The target is the ABC-type transport auxiliary lipoprotein component domain-containing protein from Wolinella succinogenes.

Target sequence: MRKIRHLSLWLAPLLLGGCLAKEAQAPKLYELTYKPSAPQSSCASKKRLGIATPSALGKVDRVEIPYNEGSRVGYYVEHRWVDLPSSMLQKLLLDALSSSCFEPFLPPFSAVLPPLVLQSKILTLEVRLRPEGGAVAVAEVAFSLAGEKSHSWVIRHQEPLERIEASLAIEAMNRALNKVVQELDERLGAI

Starting minibinder sequence: DLSKYARIEIERLESEINKDGNLVVYYLVFLYLAGEDEPAEEIPLEVEFRDGKIISIQPMNFNQ

Predicted structure:
Amino acid sequence: MRKIRHLSLWLAPLLLGGCLAKEAQAPKLYELTYKPSAPQSSCASKKRLGIATPSALGKVDRVEIPYNEGSRVGYYVEHRWVDLPSSMLQKLLLDALSSSCFEPFLPPFSAVLPPLVLQSKILTLEVRLRPEGGAVAVAEVAFSLAGEKSHSWVIRHQEPLERIEASLAIEAMNRALNKVVQELDERLGAI
Amino acid sequence: DLSKYARIEIERLESEINKDGNLVVYYLVFLYLAGEDEPAEEIPLEVEFRDGKIISIQPMNFNQ
């Protein structure tokens, strides 16, 4: 285990010189959000579905936004998620499935256990730099649906970026994750 | 039953030390049918090691 070292700790001794060093700027904060992409079909009825609290692998479930260059993992210094990716996925699932043929519920499932319970775990949510230049945003999520029968899927989508600029990376990651959730919705509907 | 698959690829996702001091490695296993470029199955696994030996292999846990 490693403790994160503070950049501000390295700057404190320099203040004695009276230089024009400014306070470190707060990082820009970003949210992953539902983005509707296709017209919604009408539904005769909506199925009740519990959305269990999502989880994520430790390298994903942090506010630092990762990029990958071969075997190295870096983080954007001035850009962070506003919340953990697992928490944002929960709301994204709620919004997406509410717009579909489901009636989603969040925990606690206090009065009656939902007939369907969806579990999810984010395996990958990062930008990968390509050796030839450019990058791709990768979103990969494992799902498990508990009901009369069990179903499981691992859904992965990639979105290209022209440049590694943080705003482009974040937009591409959001597009990739939205495609994961769109495919999930399609698979749920096919049951 | 793995006999229907022609090719297996394994992706190592992450590793950590658990509360017992053992190494846990997270894998994604891709199973391909003959002649297919896309996997038919993707299986997320947790593998626990102690002293360099596998002591358990189980499906990836959705809880923390």
């Amino acid at each position: 285990m490693r403790k994160i070292r503070h950049l501000s700790l390295w700057l404190a001794p320099l203040l004695l010189g009276g230089c024009l060093a400014k306070e470190a700027q707060a990082p820009k904060l970003y949210e992953l959000t539902y983005k509707p992409s296709a017209p919604q079909s009408s539904c005769a009825s909506k199925k009740r579905l519990g959305i269990a609290t999502p989880s994520a692998l430790g390298k994903v479930d942090r506010v630092e936004i990762p990029y990958n260059e071969g075997s190295r993992v870096g983080y954007y210094v001035e850009h962070r998620w506003v919340d953990l990716p697992s928490s944002m996925l929960q709301k994204l699932l709620l919004d997406a499935l509410s717009s579909s043929c489901f009636e989603p519920f969040l925990p606690p499932f206090s009065a009656v256990l939902p007939p369907l319970v969806l579990q999810s775990k984010i395996l990958t949510l990062e930008v990968r730099l390509r050796p030839e230049g450019g990058a791709v945003a990768v979103a990969e999520v494992a799902f498990s649906l508990a009901g009369e029968k069990s179903h499981s899927w691992v859904i992965r989508h990639q979105e290209p970026l022209e440049r590694i600029e943080a705003s482009l990376a974040i937009e591409a990651m959001n597009r990739a994750l939205n495609k994961v959730v769109q495919e999930l919705d399609e698979r749920l509907g096919a049951i | 039953d793995l006999s229907k698959y022609a090719r297996i690829e394994i992706e190592r996702l992450e590793s950590e030390i658990n509360k017992d001091g053992n190494l846990v490695v997270y894998y994604l296993v891709f199973l391909y049918l003959a002649g297919e470029d896309e996997p038919a199955e993707e299986i997320p696994l947790e593998v626990e090691f102690r002293d360099g030996k596998i002591i358990s292999i189980q499906p990836m846990n959705f809880n923390q």

All structures and effects on binding described here were computed, and none has been checked by experiment.

## Candidate 1: L28N

The predicted effect of L28N was negative. In the starting design, L28 lay on the binder's second strand and rested against the target's L123 and V154. With asparagine there, the complex could not be modeled reliably. A polar amide offers less hydrophobic surface than leucine, which may have mattered in this arrangement of the chains. The starting design remained the current lead.

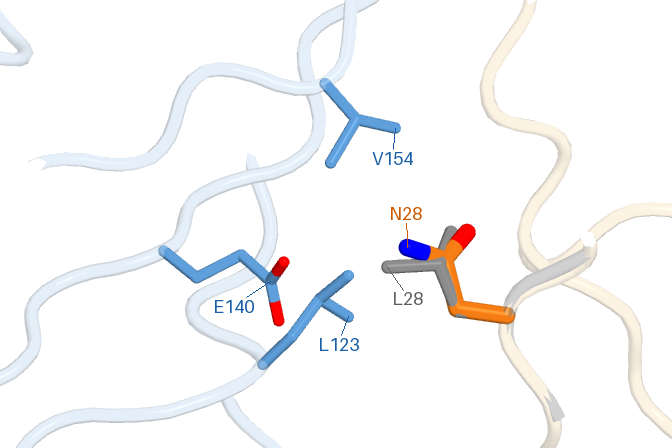
L28N near the target's L123, E140 and V154, with the old side chain in gray, the new one in orange and target residues in blue. Here and below, any dashes link polar atoms that lie close in one sampled model; the text goes by what most predictions agree on, which may be fewer bonds.

## Candidate 2: F62Q

F62Q underperformed the current lead in silico. F62, in a loop near the binder's C terminus, lay against the target's Q119, S120, K121, A142, F143 and S144, while its backbone formed a hydrogen bond with the target's S55. Glutamine left the binder's position uncertain. Even polar strand residues can present a surface to a flat aromatic ring, and a flexible amide probably covered that surface poorly.

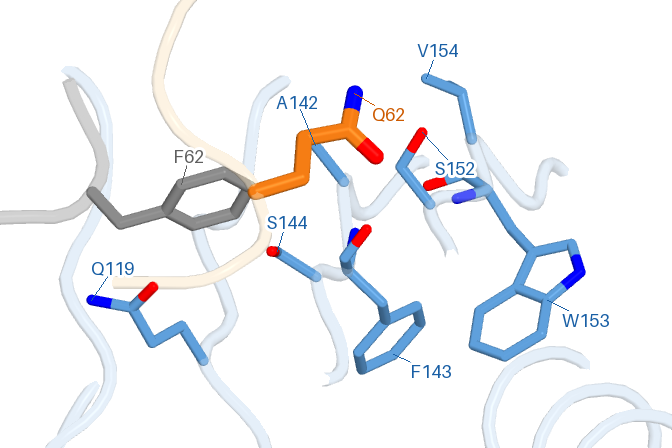
F62Q with target residues including Q119, A142, F143 and S144.

## Candidate 3: F62S

Shortening the same side chain with F62S was expected to hurt binding, and no dependable complex emerged. Serine could in principle keep the backbone hydrogen bond to the target's S55, but it is much too small to replace the ring against the target's strands.

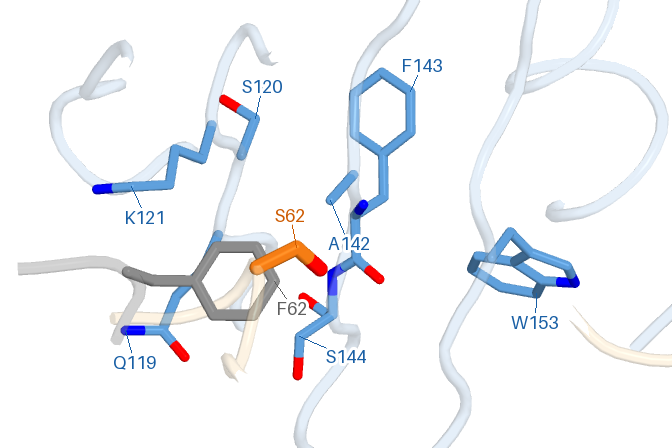
F62S with the target's Q119, S120, K121, A142, F143, S144 and W153.

## Candidate 4: Y26D

The Y26D candidate was inferior by the score. Y26, on the binder's second strand, had leaned on the target's L57, and the aspartate variant had no clear placement. A short, charged side chain is an unlikely substitute for a ring covering a leucine. Aspartate also tends to be unfavorable within strands.

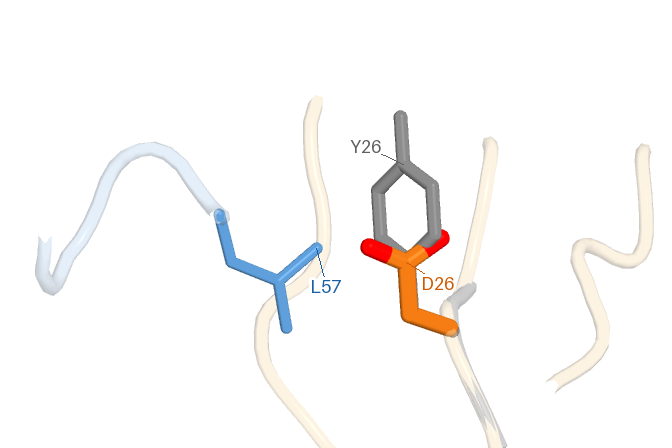
Y26D beside the target's L57.

## Candidate 5: N63D

For N63D, the predicted effect was negative. N63, in the binder's C-terminal loop, only grazed the target's Q119, yet a reliable model was lost when its amide became a carboxylate. The added charge may have been responsible, but so marginal a contact did not explain the result.

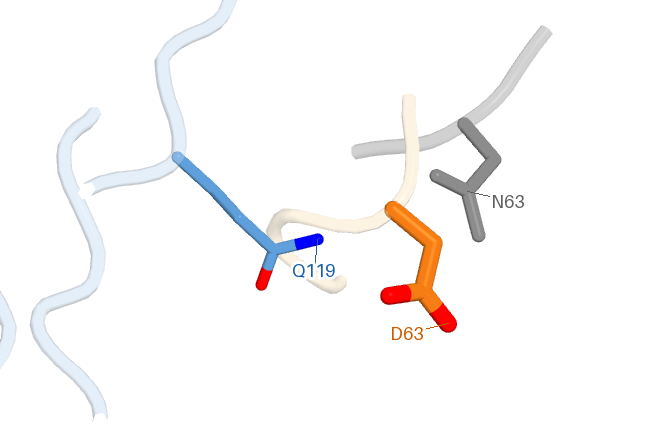
N63D beside the target's Q119.

## Candidate 6: N61H

N61H also underperformed in silico. The binder's loop residue N61 had formed a backbone hydrogen bond with the target's K121, and with histidine the docking became uncertain. Since a backbone bond does not require a particular side chain, any effect may have been indirect, perhaps through the shape of the loop that presented F62.

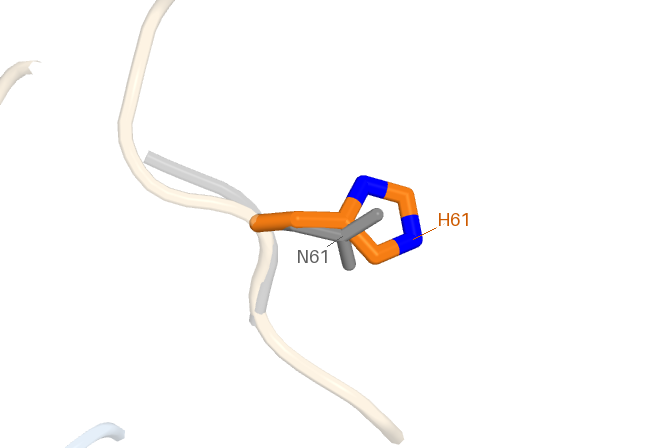
N61H on the binder, with no target residue close enough to be drawn.

## Candidate 7: F62M

The change F62M was expected to hurt, and it gave no trustworthy arrangement of the chains. Methionine is hydrophobic and fairly large, but it is flexible and lacks a flat face. The result suggested that hydrophobicity alone was not enough for the surface around the target's K121 and A142.

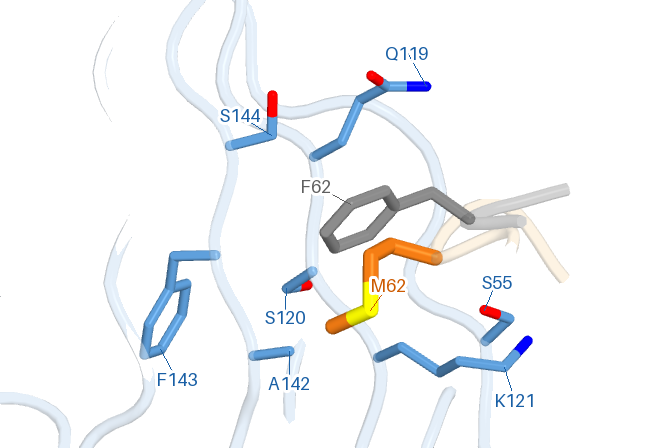
F62M with the target's S55, Q119, S120, K121, A142, F143 and S144.

## Candidate 8: F62L

F62L was inferior to the current lead by the score, again without a well-defined complex. Leucine is more compact than methionine, but its branched end cannot reproduce the breadth of a phenyl ring. This strengthened the inference that the target's strands selected for shape at binder position 62.

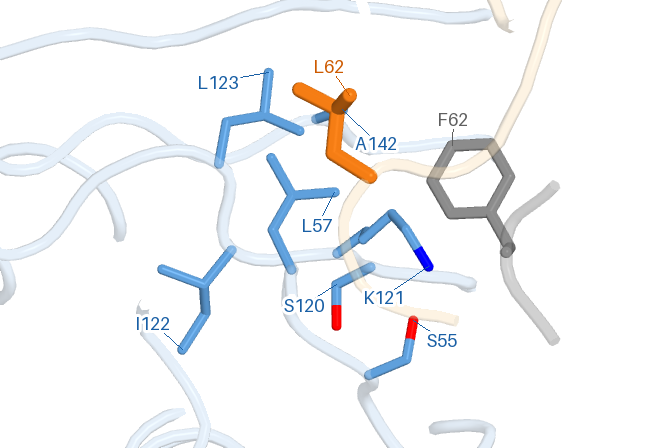
F62L with target residues including S55, S120, K121 and A142.

## Candidate 9: Y26R

Y26R had a negative predicted effect, and the binder could not be placed with confidence. Arginine has the reach that aspartate lacks, but it too puts a charge where tyrosine had covered the target's L57. Both changes were consistent with a preference for an uncharged, aromatic side chain here.

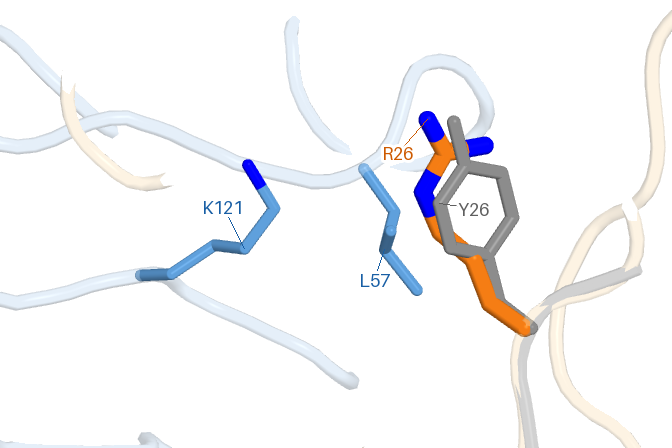
Y26R near the target's L57 and K59-free neighbor K121.

## Candidate 10: E14K

The charge reversal E14K underperformed in silico. E14, on the binder's first strand, had lain along the target's L57, G58 and K59 and accepted hydrogen bonds from the backbone of G58 and K59. The lysine variant yielded no reliable complex. Lysine cannot accept those bonds, and its positive charge would probably be unwelcome near the target's K59.

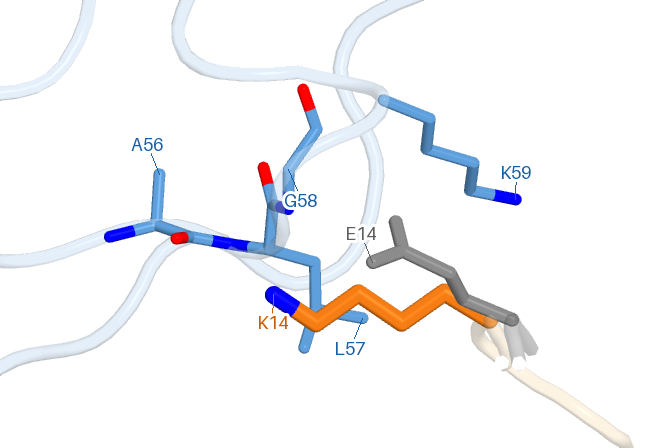
E14K with the target's A56, L57, G58 and K59.

## Candidate 11: E11F

E11F was expected to hurt binding. On the binder's first strand, E11 had formed a salt bridge with the target's R128 while sitting near the like-charged E140 of the target. Phenylalanine removed the basis for both attraction and repulsion, and the docking became uncertain. The salt bridge may have been the more important of the two, or the ring may have fitted poorly among charged neighbors.

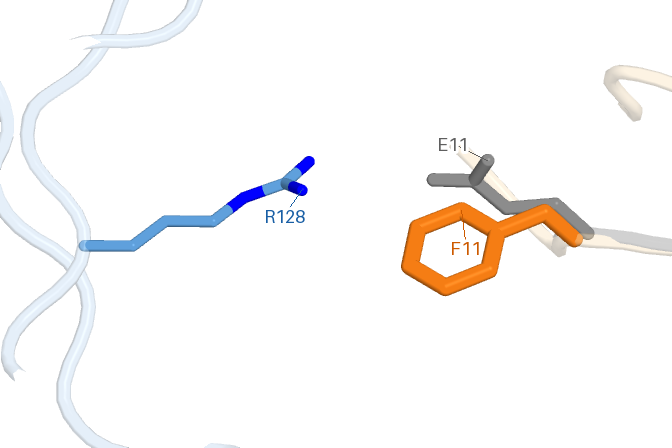
E11F beside the target's R128.

## Candidate 12: E14R

By the score, E14R was inferior, and it produced no convincing placement of the binder. Like lysine, arginine is positive and donates hydrogen bonds. The two results together suggested that the target's G58 and K59 were better served by an acidic acceptor.

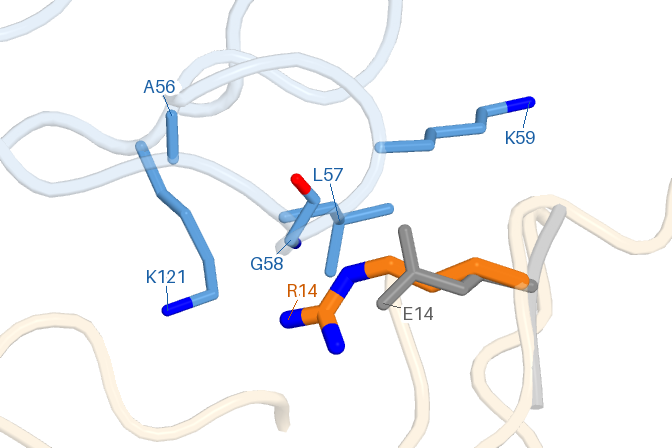
E14R with the target's A56, L57, G58, K59 and K121.

## Candidate 13: L13F

L13F performed about as well as the current lead in silico. L13, on the binder's first strand, had touched the target's L57 and L123 and made a backbone hydrogen bond with its K59. Phenylalanine kept only the L123 contact.

The binder's E14 gained a salt bridge with the target's K59 but lost its contact and hydrogen bond with G58, and the binder's E11 was no longer close to the target's E140. These gains and losses may have roughly canceled. The change was not carried forward.

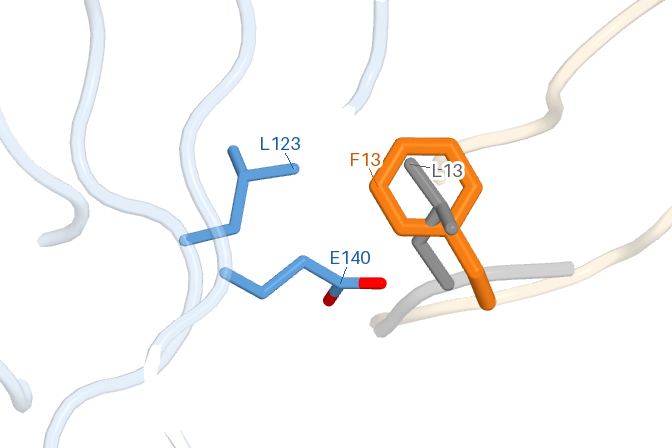
L13F near the target's L123 and E140.

## Candidate 14: F62E

The predicted effect of F62E was negative, with no dependable model of the complex. The target's K121 might seem a natural partner for glutamate, but any attraction apparently could not make up for losing the ring. Burying a carboxylate against the target's A142 would also be costly.

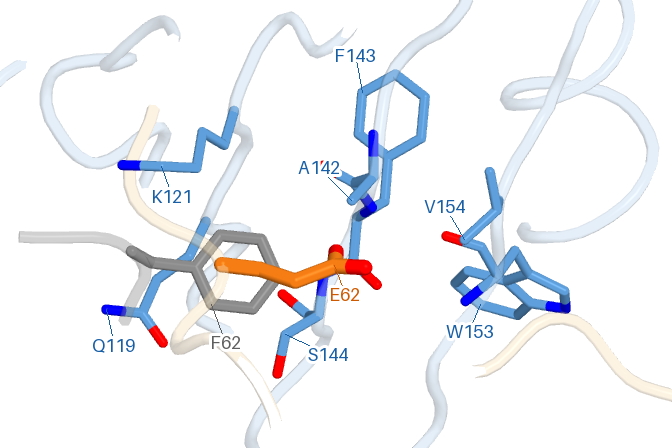
F62E with target residues including Q119, K121, A142, F143 and S144.

## Candidate 15: E38K

E38K outperformed the current lead in silico by a wide margin. Neither glutamate nor lysine at this binder loop position made a lasting contact with the target, but the binder shifted on the target's surface. Its L13 gave up the target's L57 and the backbone hydrogen bond to K59, and came to rest on V154. Its E14 gained a salt bridge with the target's K59 and a contact with L123, while its E11 no longer sat near the target's E140.

Reversing a charge can alter long-range electrostatics or the preferred shape of a loop, and either might have favored the new arrangement. The contacts did not reveal the cause. The E38K design became the current lead.

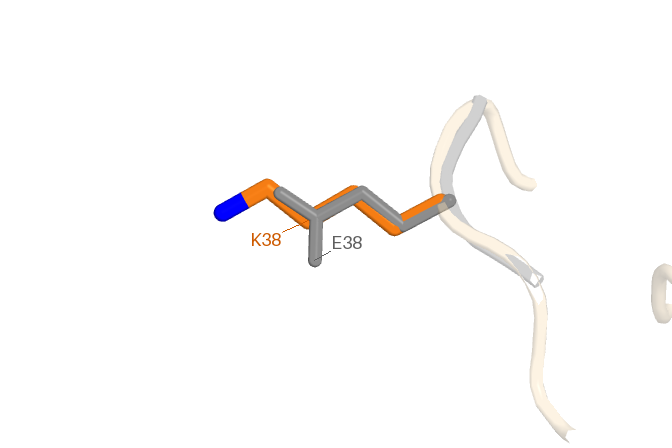
E38K on the binder, with no target residue near enough to be drawn.

## Candidate 16: F62Y

Made on the E38K design, F62Y was expected to hurt binding severely. F62 had kept its contacts with the target's Q119 to K121 and A142 to S144, along with the backbone bond to S55, but the tyrosine variant could not be docked reliably. Tyrosine adds only a hydroxyl, so aromatic character alone was insufficient. The site may have lacked room or a hydrogen-bonding partner for that group. Phenylalanine was retained.

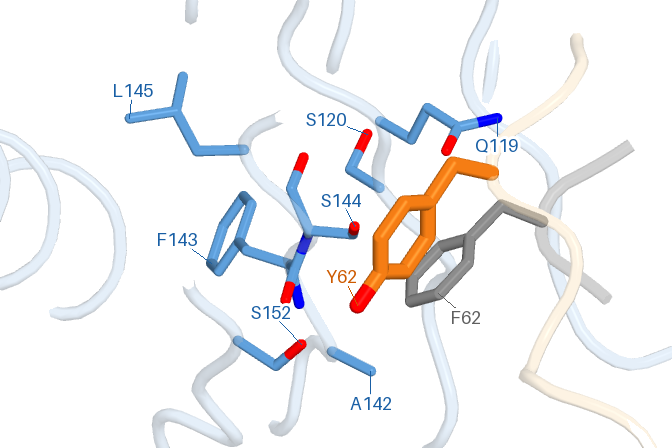
F62Y with target residues including Q119, S120, A142, F143 and S144.

## Candidate 17: E36S

The predicted effect of E36S was positive. Position 36 lay in a binder loop and had no persistent target contact as either glutamate or serine. Elsewhere, P44 on the binder's third strand regained a contact with the target's V154 that it had made in the starting design. Like E38K, this change removed an acidic side chain from the loop, although the contacts did not show why that should help. The design carrying both E36S and E38K became the current lead.

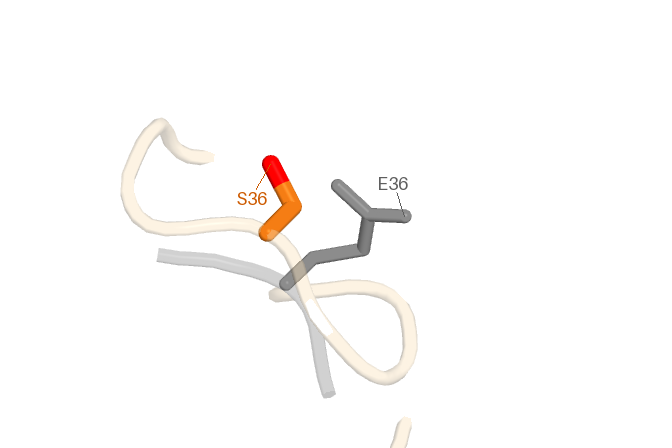
E36S on the binder, with no target residue close enough to be shown.

## Candidate 18: L28N

Applied to the design with E36S and E38K, L28N was superior by the score. By then the binder's L28 touched only the target's V154 and no longer reached L123. Asparagine kept the V154 contact, while the binder's E42 lost a backbone hydrogen bond with the target's S152.

These contacts did not account for the gain. They did suggest why a change that hurt in candidate 1 was now acceptable: with less hydrophobic packing to supply, position 28 could accommodate a polar side chain. The change was kept.

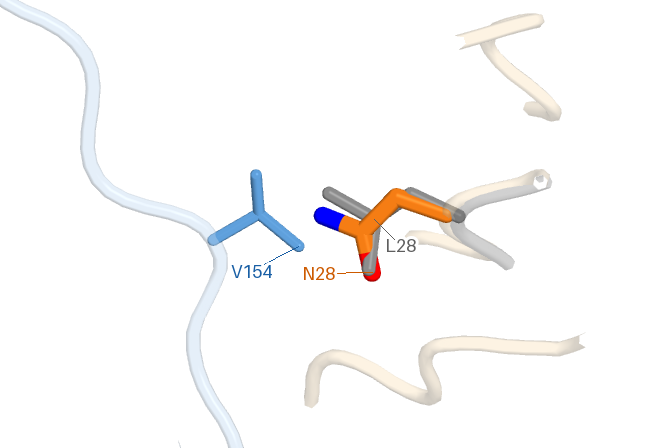
L28N beside the target's V154.

## What the predictions favor

The best design carried L28N, E36S and E38K. It far outperformed the starting design in silico, and its interface was modeled with confidence.

Final sequence: DLSKYARIEIERLESEINKDGNLVVYYNVFLYLAGSDKPAEEIPLEVEFRDGKIISIQPMNFNQ

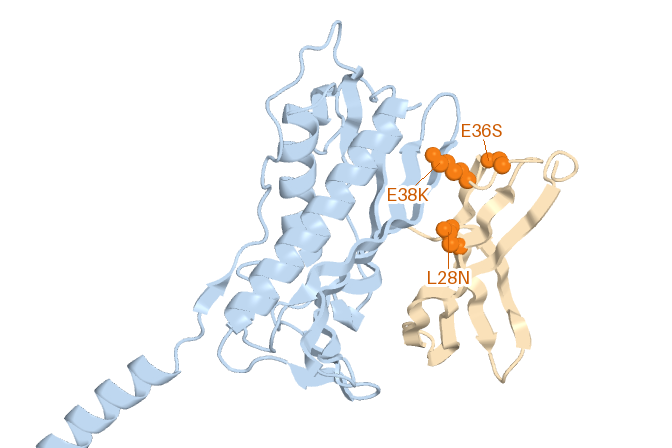
The whole final complex, with the target in pale blue, the binder in pale orange and the side chains that differ from the start as orange spheres.

The predictions most clearly favored phenylalanine at binder position 62, lying across the target's Q119 to K121 and A142 to S144. Polar, charged and aliphatic replacements all fared worse, as did tyrosine. The surrounding loop was best left intact: M60 rested on the target's K121, L123 and A142, the backbones of N61 and F62 bonded to its K121 and S55, and Q64 reached its P54 and S55. Both N61H and N63D were unfavorable.

On the binder's strands, the predictions favored tyrosine over charged residues at position 26, where it covered the target's L57 and K121. Position 13 met the target's L123 and V154 with leucine, and phenylalanine had offered no advantage. Position 14 favored an acid over a base, and in the final model E14 formed salt bridges with the target's K59 and R128 and a hydrogen bond with T124. E11 was preferred to phenylalanine in the starting arrangement, although it was not part of the final interface. The binder's E16 touched the target's L57, its E42 paired with R187 and its P44 rested on S152 and V154, but none of these was varied.

Away from the interface, the predictions favored serine at binder position 36 and lysine at 38 over the original glutamates. Asparagine at 28, beside the target's V154, was favored only once those changes were in place, so a side chain's value had to be judged in the design that carried it.